The target is an adenosine nucleotide hydrolase from Pseudomonadota.

Target sequence: MGLLKKPEILKVSEVARSRLFTIQEVSLVFSNGERRIYERMKPSSREAVMILALDGDSVLLIEEYAVGLESYELGFPKGLIDPGETPLQAAQRELKEEVGYGARKTELLASLTMAPSYFSSRMNIIVAEDLYPEKLEGDEPEPLILHRWPLNDLLSLLEKDQFSEARNVSALFLLREWLTRQGRLV

Starting minibinder sequence: MKEKEFKTAKELLKYREKNGVGPYYYGNRSKGYELFLVLKKENGKFILTLYIYDSKNGYDDIEIKKVVVDEKELEKAYQELLKIFKKYKKSFKK

Predicted structure:
Amino acid sequence: MGLLKKPEILKVSEVARSRLFTIQEVSLVFSNGERRIYERMKPSSREAVMILALDGDSVLLIEEYAVGLESYELGFPKGLIDPGETPLQAAQRELKEEVGYGARKTELLASLTMAPSYFSSRMNIIVAEDLYPEKLEGDEPEPLILHRWPLNDLLSLLEKDQFSEARNVSALFLLREWLTRQGRLV
Amino acid sequence: MKEKEFKTAKELLKYREKNGVGPYYYGNRSKGYELFLVLKKENGKFILTLYIYDSKNGYDDIEIKKVVVDEKELEKAYQELLKIFKKYKKSFKK
């Protein structure tokens, strides 16, 4: 991966800014002399975590309002990595805040992007095991609804309309493969 | 994350040891601002860093102050950064 020569960035300009988003224009010249102007979201200073929390023979999911779809979505707990945190530390905090558990074992499973053509954020998929009760106060506007989904029935999640985010689906298959390699599931 | 205040550096460290997390925190990204006062121990030193997110002014987790001290100086450094933190916090309450 690095055999191509990256284009040179000639200029980066802000096109628009809201409370949460900054859109940039990026002028490029490729190694063959071709020039292009692309748009992107300003690169994020923070990555995110998604937690596959295993509680016995189940994985934990939450329901949360997604304003982009104007509906409640079913998915794995997730959140931003705060300044000064490692991904594993952020996963512990988010799990305690959103579902009320800490975990004695955590492992980074994968690092995913969503839309690298214009959005640089990475989602760190973390498996969490050996859960123990411990809650930190979260800042969600309403209580999150917790679901325990059987590990031997993971693929039925694909039939749920509310389980639609690509990163959740990717994490589902990554979890299934991880469990299979350990002889803990088909 | 819910807002948390810690009167001393020792309280912040104890909270981090217990919970594995915990910058000193104020604000919310949905409000357009956040303040973080982060304390870490590395290589026998304590690193205190103040970060600001302020969408109105285009600040995306900018490090506005960083101090590296020994344990003997930790509480003094923490109180100095806490004063700066509280100044910014007041500026966002308008």
């Amino acid at each position: 991966m690095g055999l191509l020569k990256k284009p040179e960035i000639l200029k980066v300009s802000e096109v628009a800014r809201s409370r949460l988003f900054t859109i940039q224009e990026v002028s490029l010249v490729f190694s063959n002399g071709e020039r292009r102007i692309y748009e992107r979201m300003k690169p994020s200073s923070r990555e995110a975590v998604m937690i596959l929390a295993l509680d016995g023979d189940s994985v934990l999911l939450i329901e949360e309002y997604a304003v982009g779809l104007e509906s409640y979505e079913l998915g794995f707990p997730k959140g931003l990595i705060d300044p000064g945190e490692t991904p594993l530390q952020a996963a512990q905090r988010e799990l305690k805040e959103e579902v009320g558990y800490g975990a004695r074992k955590t492992e980074l499973l994968a690092s995913l992007t969503m839309a690298p053509s214009y959005f640089s954020s990475r989602m760190n998929i973390i498996v969490a095991e050996d859960l123990y009760p411990e809650k930190l106060e979260g800042d969600e506007p309403e209580p999150l609804i917790l679901h325990r989904w059987p590990l031997n029935d993971l693929l039925s999640l694909l039939e749920k309309d509310q389980f639609s985010e690509a990163r959740n689906v990717s994490a589902l298959f990554l979890l299934r493969e991880w469990l299979t390699r350990q002889g803990r599931l088909v | 994350m819910k807002e948390k205040e810690f009167k001393t550096a020792k309280e912040l460290l104890k909270y981090r040891e217990k919970n594995g997390v915990g910058p000193y925190y104020y604000g919310n990204r949905s409000k357009g601002y956040e303040l973080f006062l982060v304390l870490k121990k590395e290589n026998g030193k304590f690193i205190l860093t103040l970060y600001i997110y302020d969408s109105k002014n285009g600040y995306d987790d900018i490090e506005i102050k960083k101090v590296v001290v020994d344990e003997k100086e930790l509480e003094k450094a923490y109180q100095e950064l806490l004063k700066i933190f509280k100044k910014y916090k007041k500026s966002f309450k308008k």

All structures and binding outcomes here are computed predictions, not experimental measurements.

Does the S30→M variant of the binder retain less affinity than the starting design? No, it is predicted to retain about the same. In a binder loop, S30 hydrogen-bonds through its backbone to target R19, whereas methionine rests against target L20. Elsewhere, binder V21 gains packing against target E85 and Q89, while binder N19 loses its backbone bond to target K96. These trades may cancel, and the starting design stays.

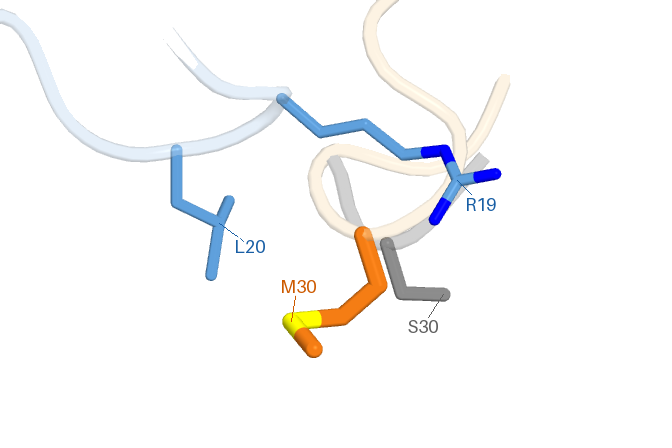
S30→M beside target R19 and L20, with the old side chain gray, the new one orange and target residues blue. In every panel, a dashed line is a polar contact in that particular model; the text goes by what most predictions agree on, which may be fewer bonds.

Would P23→Q/Y53→V make the binder better? Probably not; it looks far worse. Both positions lie on binder strands, where P23 grazes target D82 and Y53 hydrogen-bonds to the backbone of target R19. A valine side chain cannot make that bond, a plausible cost, but the variant has no reliable modelled placement and this round does not separate the changes.

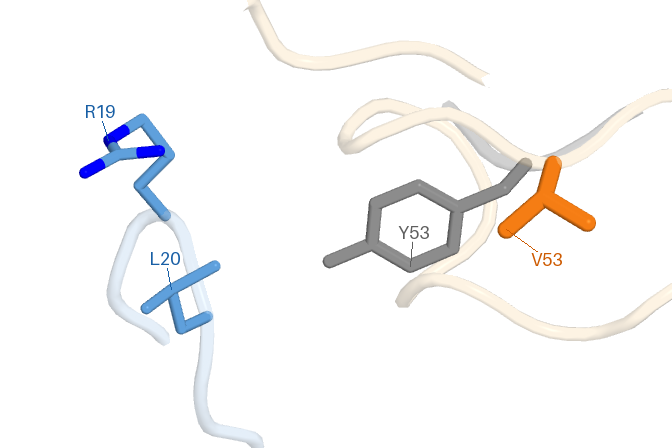
Y53→V with target R19 and L20.

Suppose we introduce Y53→Q alone: what happens to binding? Predicted binding decreases sharply, and the binder's position on the target becomes uncertain. Glutamine can form hydrogen bonds, so polarity alone seems insufficient. Tyrosine's rigid ring may be needed to hold its hydroxyl at the backbone of target R19, or to support the binder's own sheet.

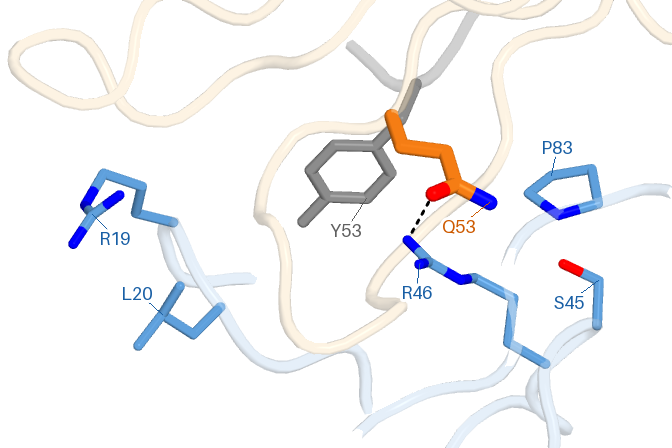
Y53→Q with target R19, L20, S45, R46 and P83.

What would you expect V21→Y/P23→Q to do to the strength of binding? The prediction is that they strengthen it. In its loop, binder V21 lies against target R93 and L136. Tyrosine keeps those contacts, extends to target Q92 and K96, and hydrogen-bonds to K96. Glutamine at binder position 23 offers a donor that proline lacks and bonds to the backbone of target P83.

Binder G20 also gains a backbone bond to target Q89, while binder N19 loses its own to target K96. Binder K2 gives up packing against target E137 and forms a salt bridge with E97, though close to the target's like-charged R93. Either change could be responsible for the gain, and both carry forward in the best design so far.

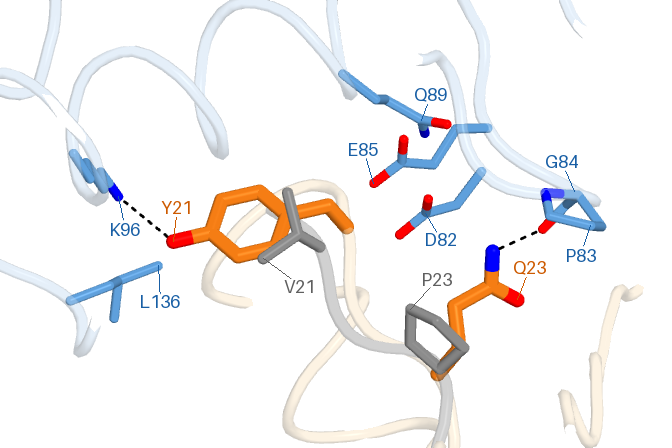
V21→Y/P23→Q with target residues including D82, P83, Q89, K96 and L136.

Would swapping the best design so far for its G32→A/F36→L/D61→L variant improve our hit? No, it is a large predicted setback, with no trustworthy pose. Among these strand residues, G32 only brushes target R19, but F36 and D61 both press against target R46 and P83. D61 also forms a salt bridge with R46 and a hydrogen bond with target S45. The leucines remove a flat ring and a negative charge, both well suited to arginine, which may explain the loss.

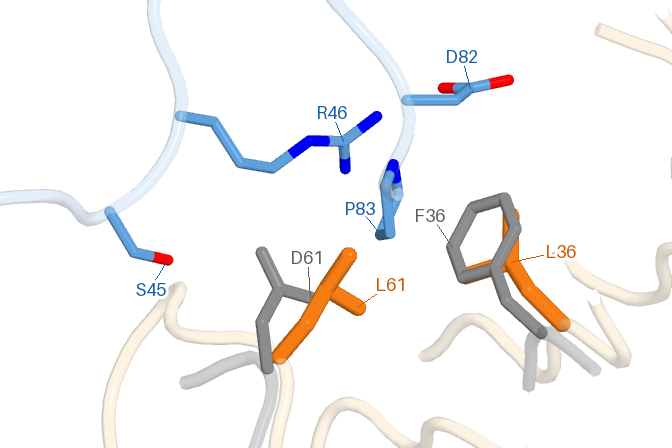
D61→L and F36→L with target S45, R46, D82 and P83.

Can you tell whether R29→A/Y53→H improves or worsens binding? It worsens predicted binding greatly. Binder loop residue R29 sits near target R46, so alanine might relieve repulsion, but it also removes the long chain lying against target L80. Histidine is aromatic yet shorter than Y53 and may fall short of the target R19 backbone. Without a dependable structure, these remain guesses.

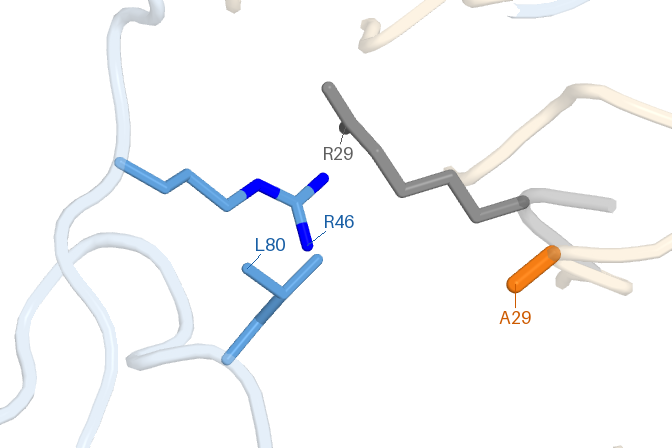
R29→A, laid onto the earlier design's pose, with target R46 and L80.

Does the S30→D variant retain less affinity than the best design so far? No, its predicted affinity is about the same. Binder S30 now only skims target R19 and L20. Aspartate bonds to R19 through the backbone, but its charge finds no salt bridge. As with methionine, the side chain seems to matter little, and serine stays.

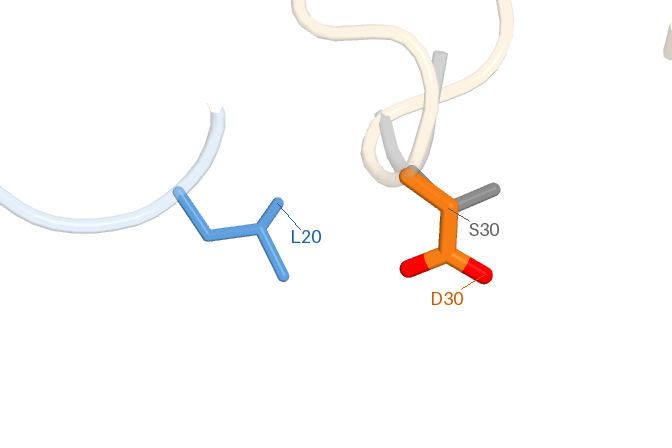
S30→D beside target L20.

Would G32→Y/F36→W make the binder better? Probably not; it looks much worse and cannot be placed with confidence. Binder F36 fits against target R46, D82 and P83, where tryptophan may be too bulky. Tyrosine also puts a large ring where glycine just reaches target R19. Crowding at either strand position could be the cause.

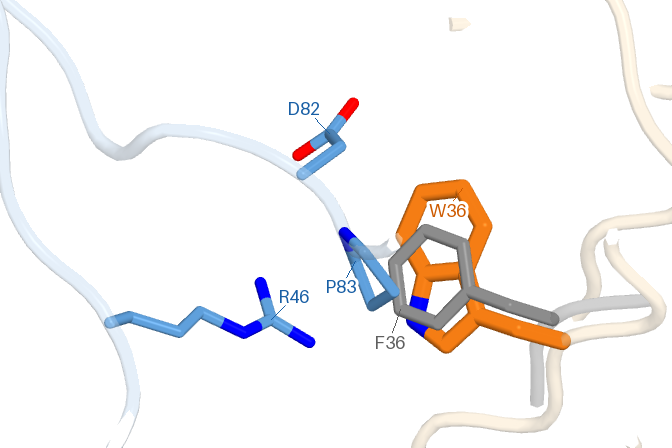
F36→W with target R46, D82 and P83.

If we introduce K2→Y/Y51→F/D60→Y, what happens to binding? It falls steeply in the prediction, leaving no credible pose. These strand changes remove the charge that pairs binder K2 with target E97, and the carboxylate of D60, a hydrogen-bond partner of target S45. Phenylalanine keeps the ring that Y51 sets against target P83, so it seems the mildest change, although nothing here isolates it.

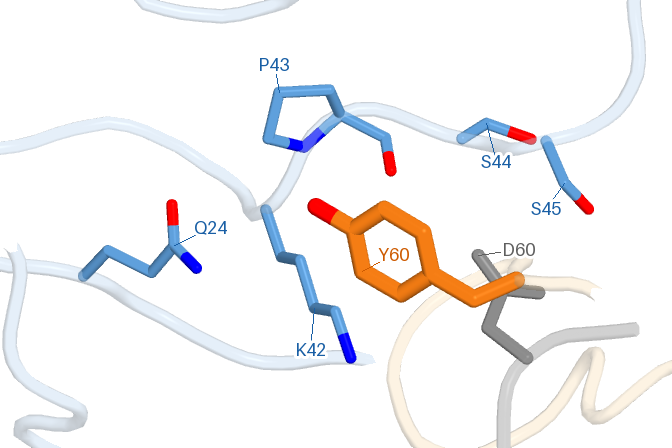
D60→Y, laid onto the earlier design's pose, with target Q24, K42, P43, S44 and S45.

What, if anything, should N28→G/D61→T do to binding strength? They are expected to weaken it greatly. Threonine is neutral and cannot replace the salt bridge from binder D61 to target R46. Glycine removes the amide of binder N28, which hydrogen-bonds to target D139, and may loosen its strand. The modelled complex is too uncertain to show which loss matters more.

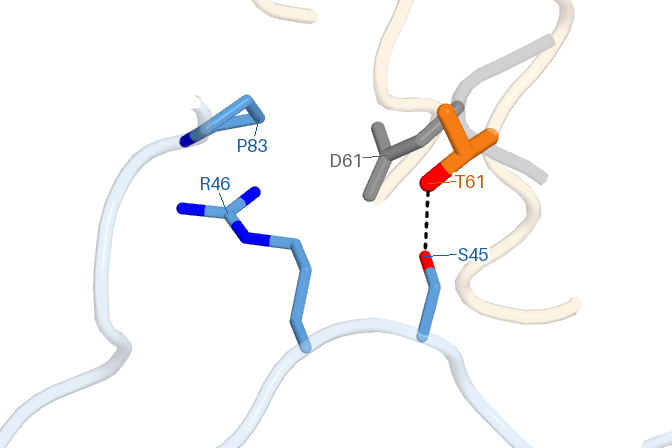
D61→T with target S45, R46 and P83.

Would moving to the E34→D/F36→V/K56→H variant improve our hit? No, the prediction is a major setback, without a settled pose. Aspartate keeps the charge of binder E34 but may be too short for its salt bridge to target R46. On the same strand, valine removes the ring covering target R46, D82 and P83. Binder loop residue K56 bonds to target R17 through its backbone, which histidine could also do, so suspicion leans toward the strand changes.

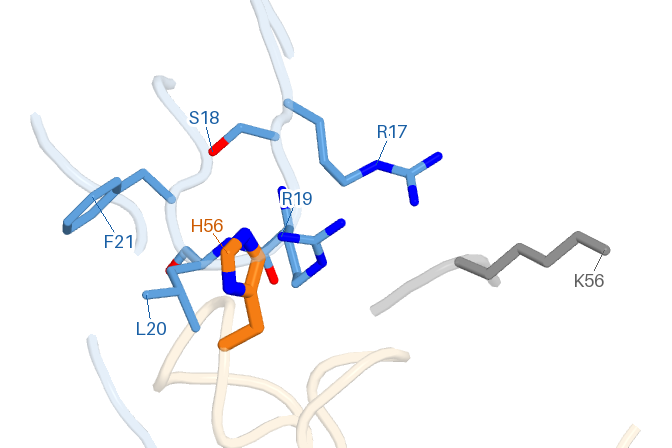
K56→H, laid onto the earlier design's pose, with target R17 through F21.

Does Y21→V/Q23→P/K31→L improve or worsen binding? It worsens it, by the prediction. With the starting residues restored, binder V21 only grazes target E85 and R93, and P23 leans on target D82. The hydrogen bonds to target K96, P83 and Q89 disappear, as does binder R29's packing against target L80. Binder position 31 hardly meets target R19 as either lysine or leucine, so the reversions are the likelier cause. The V21→Y/P23→Q design stands.

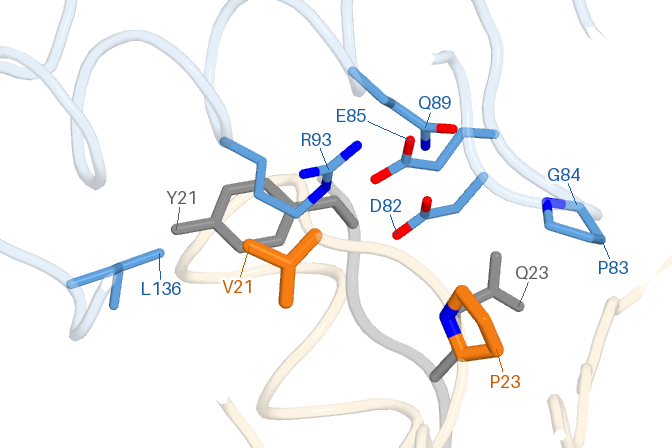
Y21→V/Q23→P with target residues including D82, P83, E85 and R93.

Does the Y21→H variant retain less affinity than the best design so far? No, it is predicted to hold more. Histidine keeps tyrosine's packing against target R93 and K96 and its hydrogen bond to K96, while exchanging target Q92 and L136 for Q89. Binder G20 loses its backbone bond to that glutamine. The smaller ring may fit this target helix better, though the contacts do not clearly explain the gain. H21 carries forward.

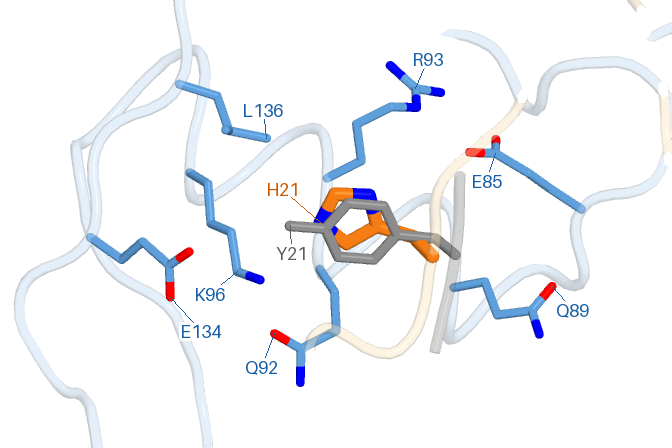
Y21→H with target residues including Q89, Q92, R93, K96 and L136.

Would E34→Q/K56→Y/D60→N make the binder better? Probably not; it looks far worse. At binder position 34, the salt bridge to target R46 becomes a hydrogen bond. Binder N60 keeps the bond to the backbone of target S45 but loses the one to its side chain. Binder Y56 preserves the backbone bond to target R17 and adds packing against R19.

Meanwhile, binder F36 and S55 stop packing against target R46 and R19, respectively, and binder V38 meets target P83. Neutralizing acids near an arginine is a plausible cause of the decline, but the tyrosine may contribute.

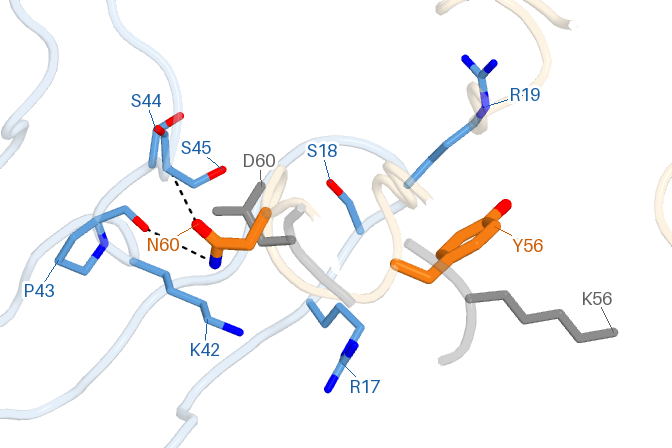
D60→N and K56→Y with target R17 through R19 and K42 through S45.

Suppose we introduce E3→K/R16→A/H21→I: what happens to binding? Predicted binding increases. Binder strand position 3 has no lasting target contact before or after, and alanine in the binder's helix gives up only R16's faint contact with target G84 and Q89. Isoleucine leaves histidine's partners, target R93 and K96, and nestles against G84, E85 and Q89.

Nearby, binder N19 takes over hydrogen bonding to target K96, binder K18 forms a salt bridge with target E134, and binder G20 regains its bond to target Q89. Binder Q23 loses its bond to target P83, and some packing against target G84 and R19 goes too. The helix end and loop may settle more favorably, but no single change can claim the credit. All three are kept.

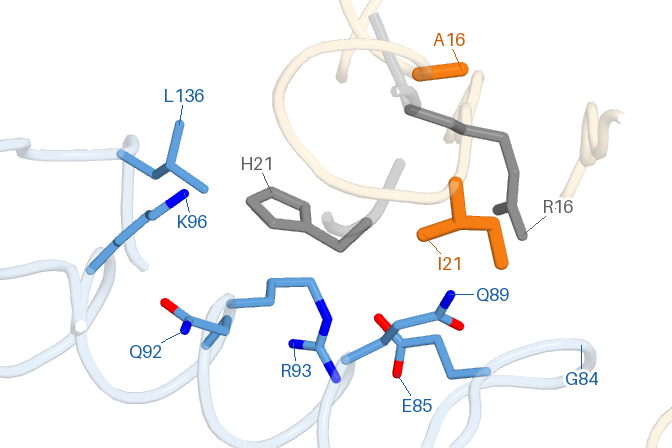
H21→I and R16→A with target residues including G84, E85, Q89, R93 and K96.

The best design overall carries E3→K/R16→A/V21→I/P23→Q. It is predicted to be far better than the start, and its interface is modelled with confidence.

Final sequence: MKKKEFKTAKELLKYAEKNGIGQYYYGNRSKGYELFLVLKKENGKFILTLYIYDSKNGYDDIEIKKVVVDEKELEKAYQELLKIFKKYKKSFKK

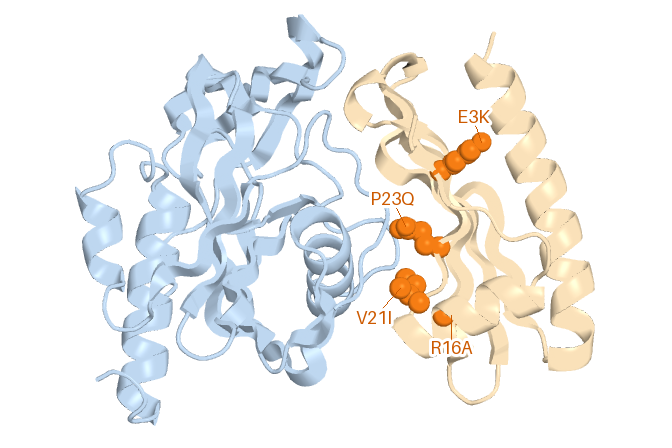
The whole final complex, with the target pale blue, the binder pale orange and side chains that differ from the start as orange spheres.

What, then, does this target want from a binder? Around target S45, R46, D82 and P83, the predictions favor acids at binder positions 34, 60 and 61, with the rings of F36 and Y51 supplying packing. That evidence comes from combined changes, so it supports the group more firmly than any member. They also favor tyrosine at binder position 53, although its bond to target R19 is not among the final contacts; there, binder S30 and S55 hold that loop.

The room for predicted gains lies around binder position 21, facing the target's G84 to K96 stretch. Histidine beats tyrosine there, and isoleucine does better still in the company of K3 and A16. Each improved design also has Q23, able to hydrogen-bond to target P83 or D82. Binder position 30 appears indifferent to the changes tried. The predictions favor refining the loop around position 21 while avoiding replacement of Y53 and combinations that resize F36 or shorten or neutralize the acids facing target S45 and R46.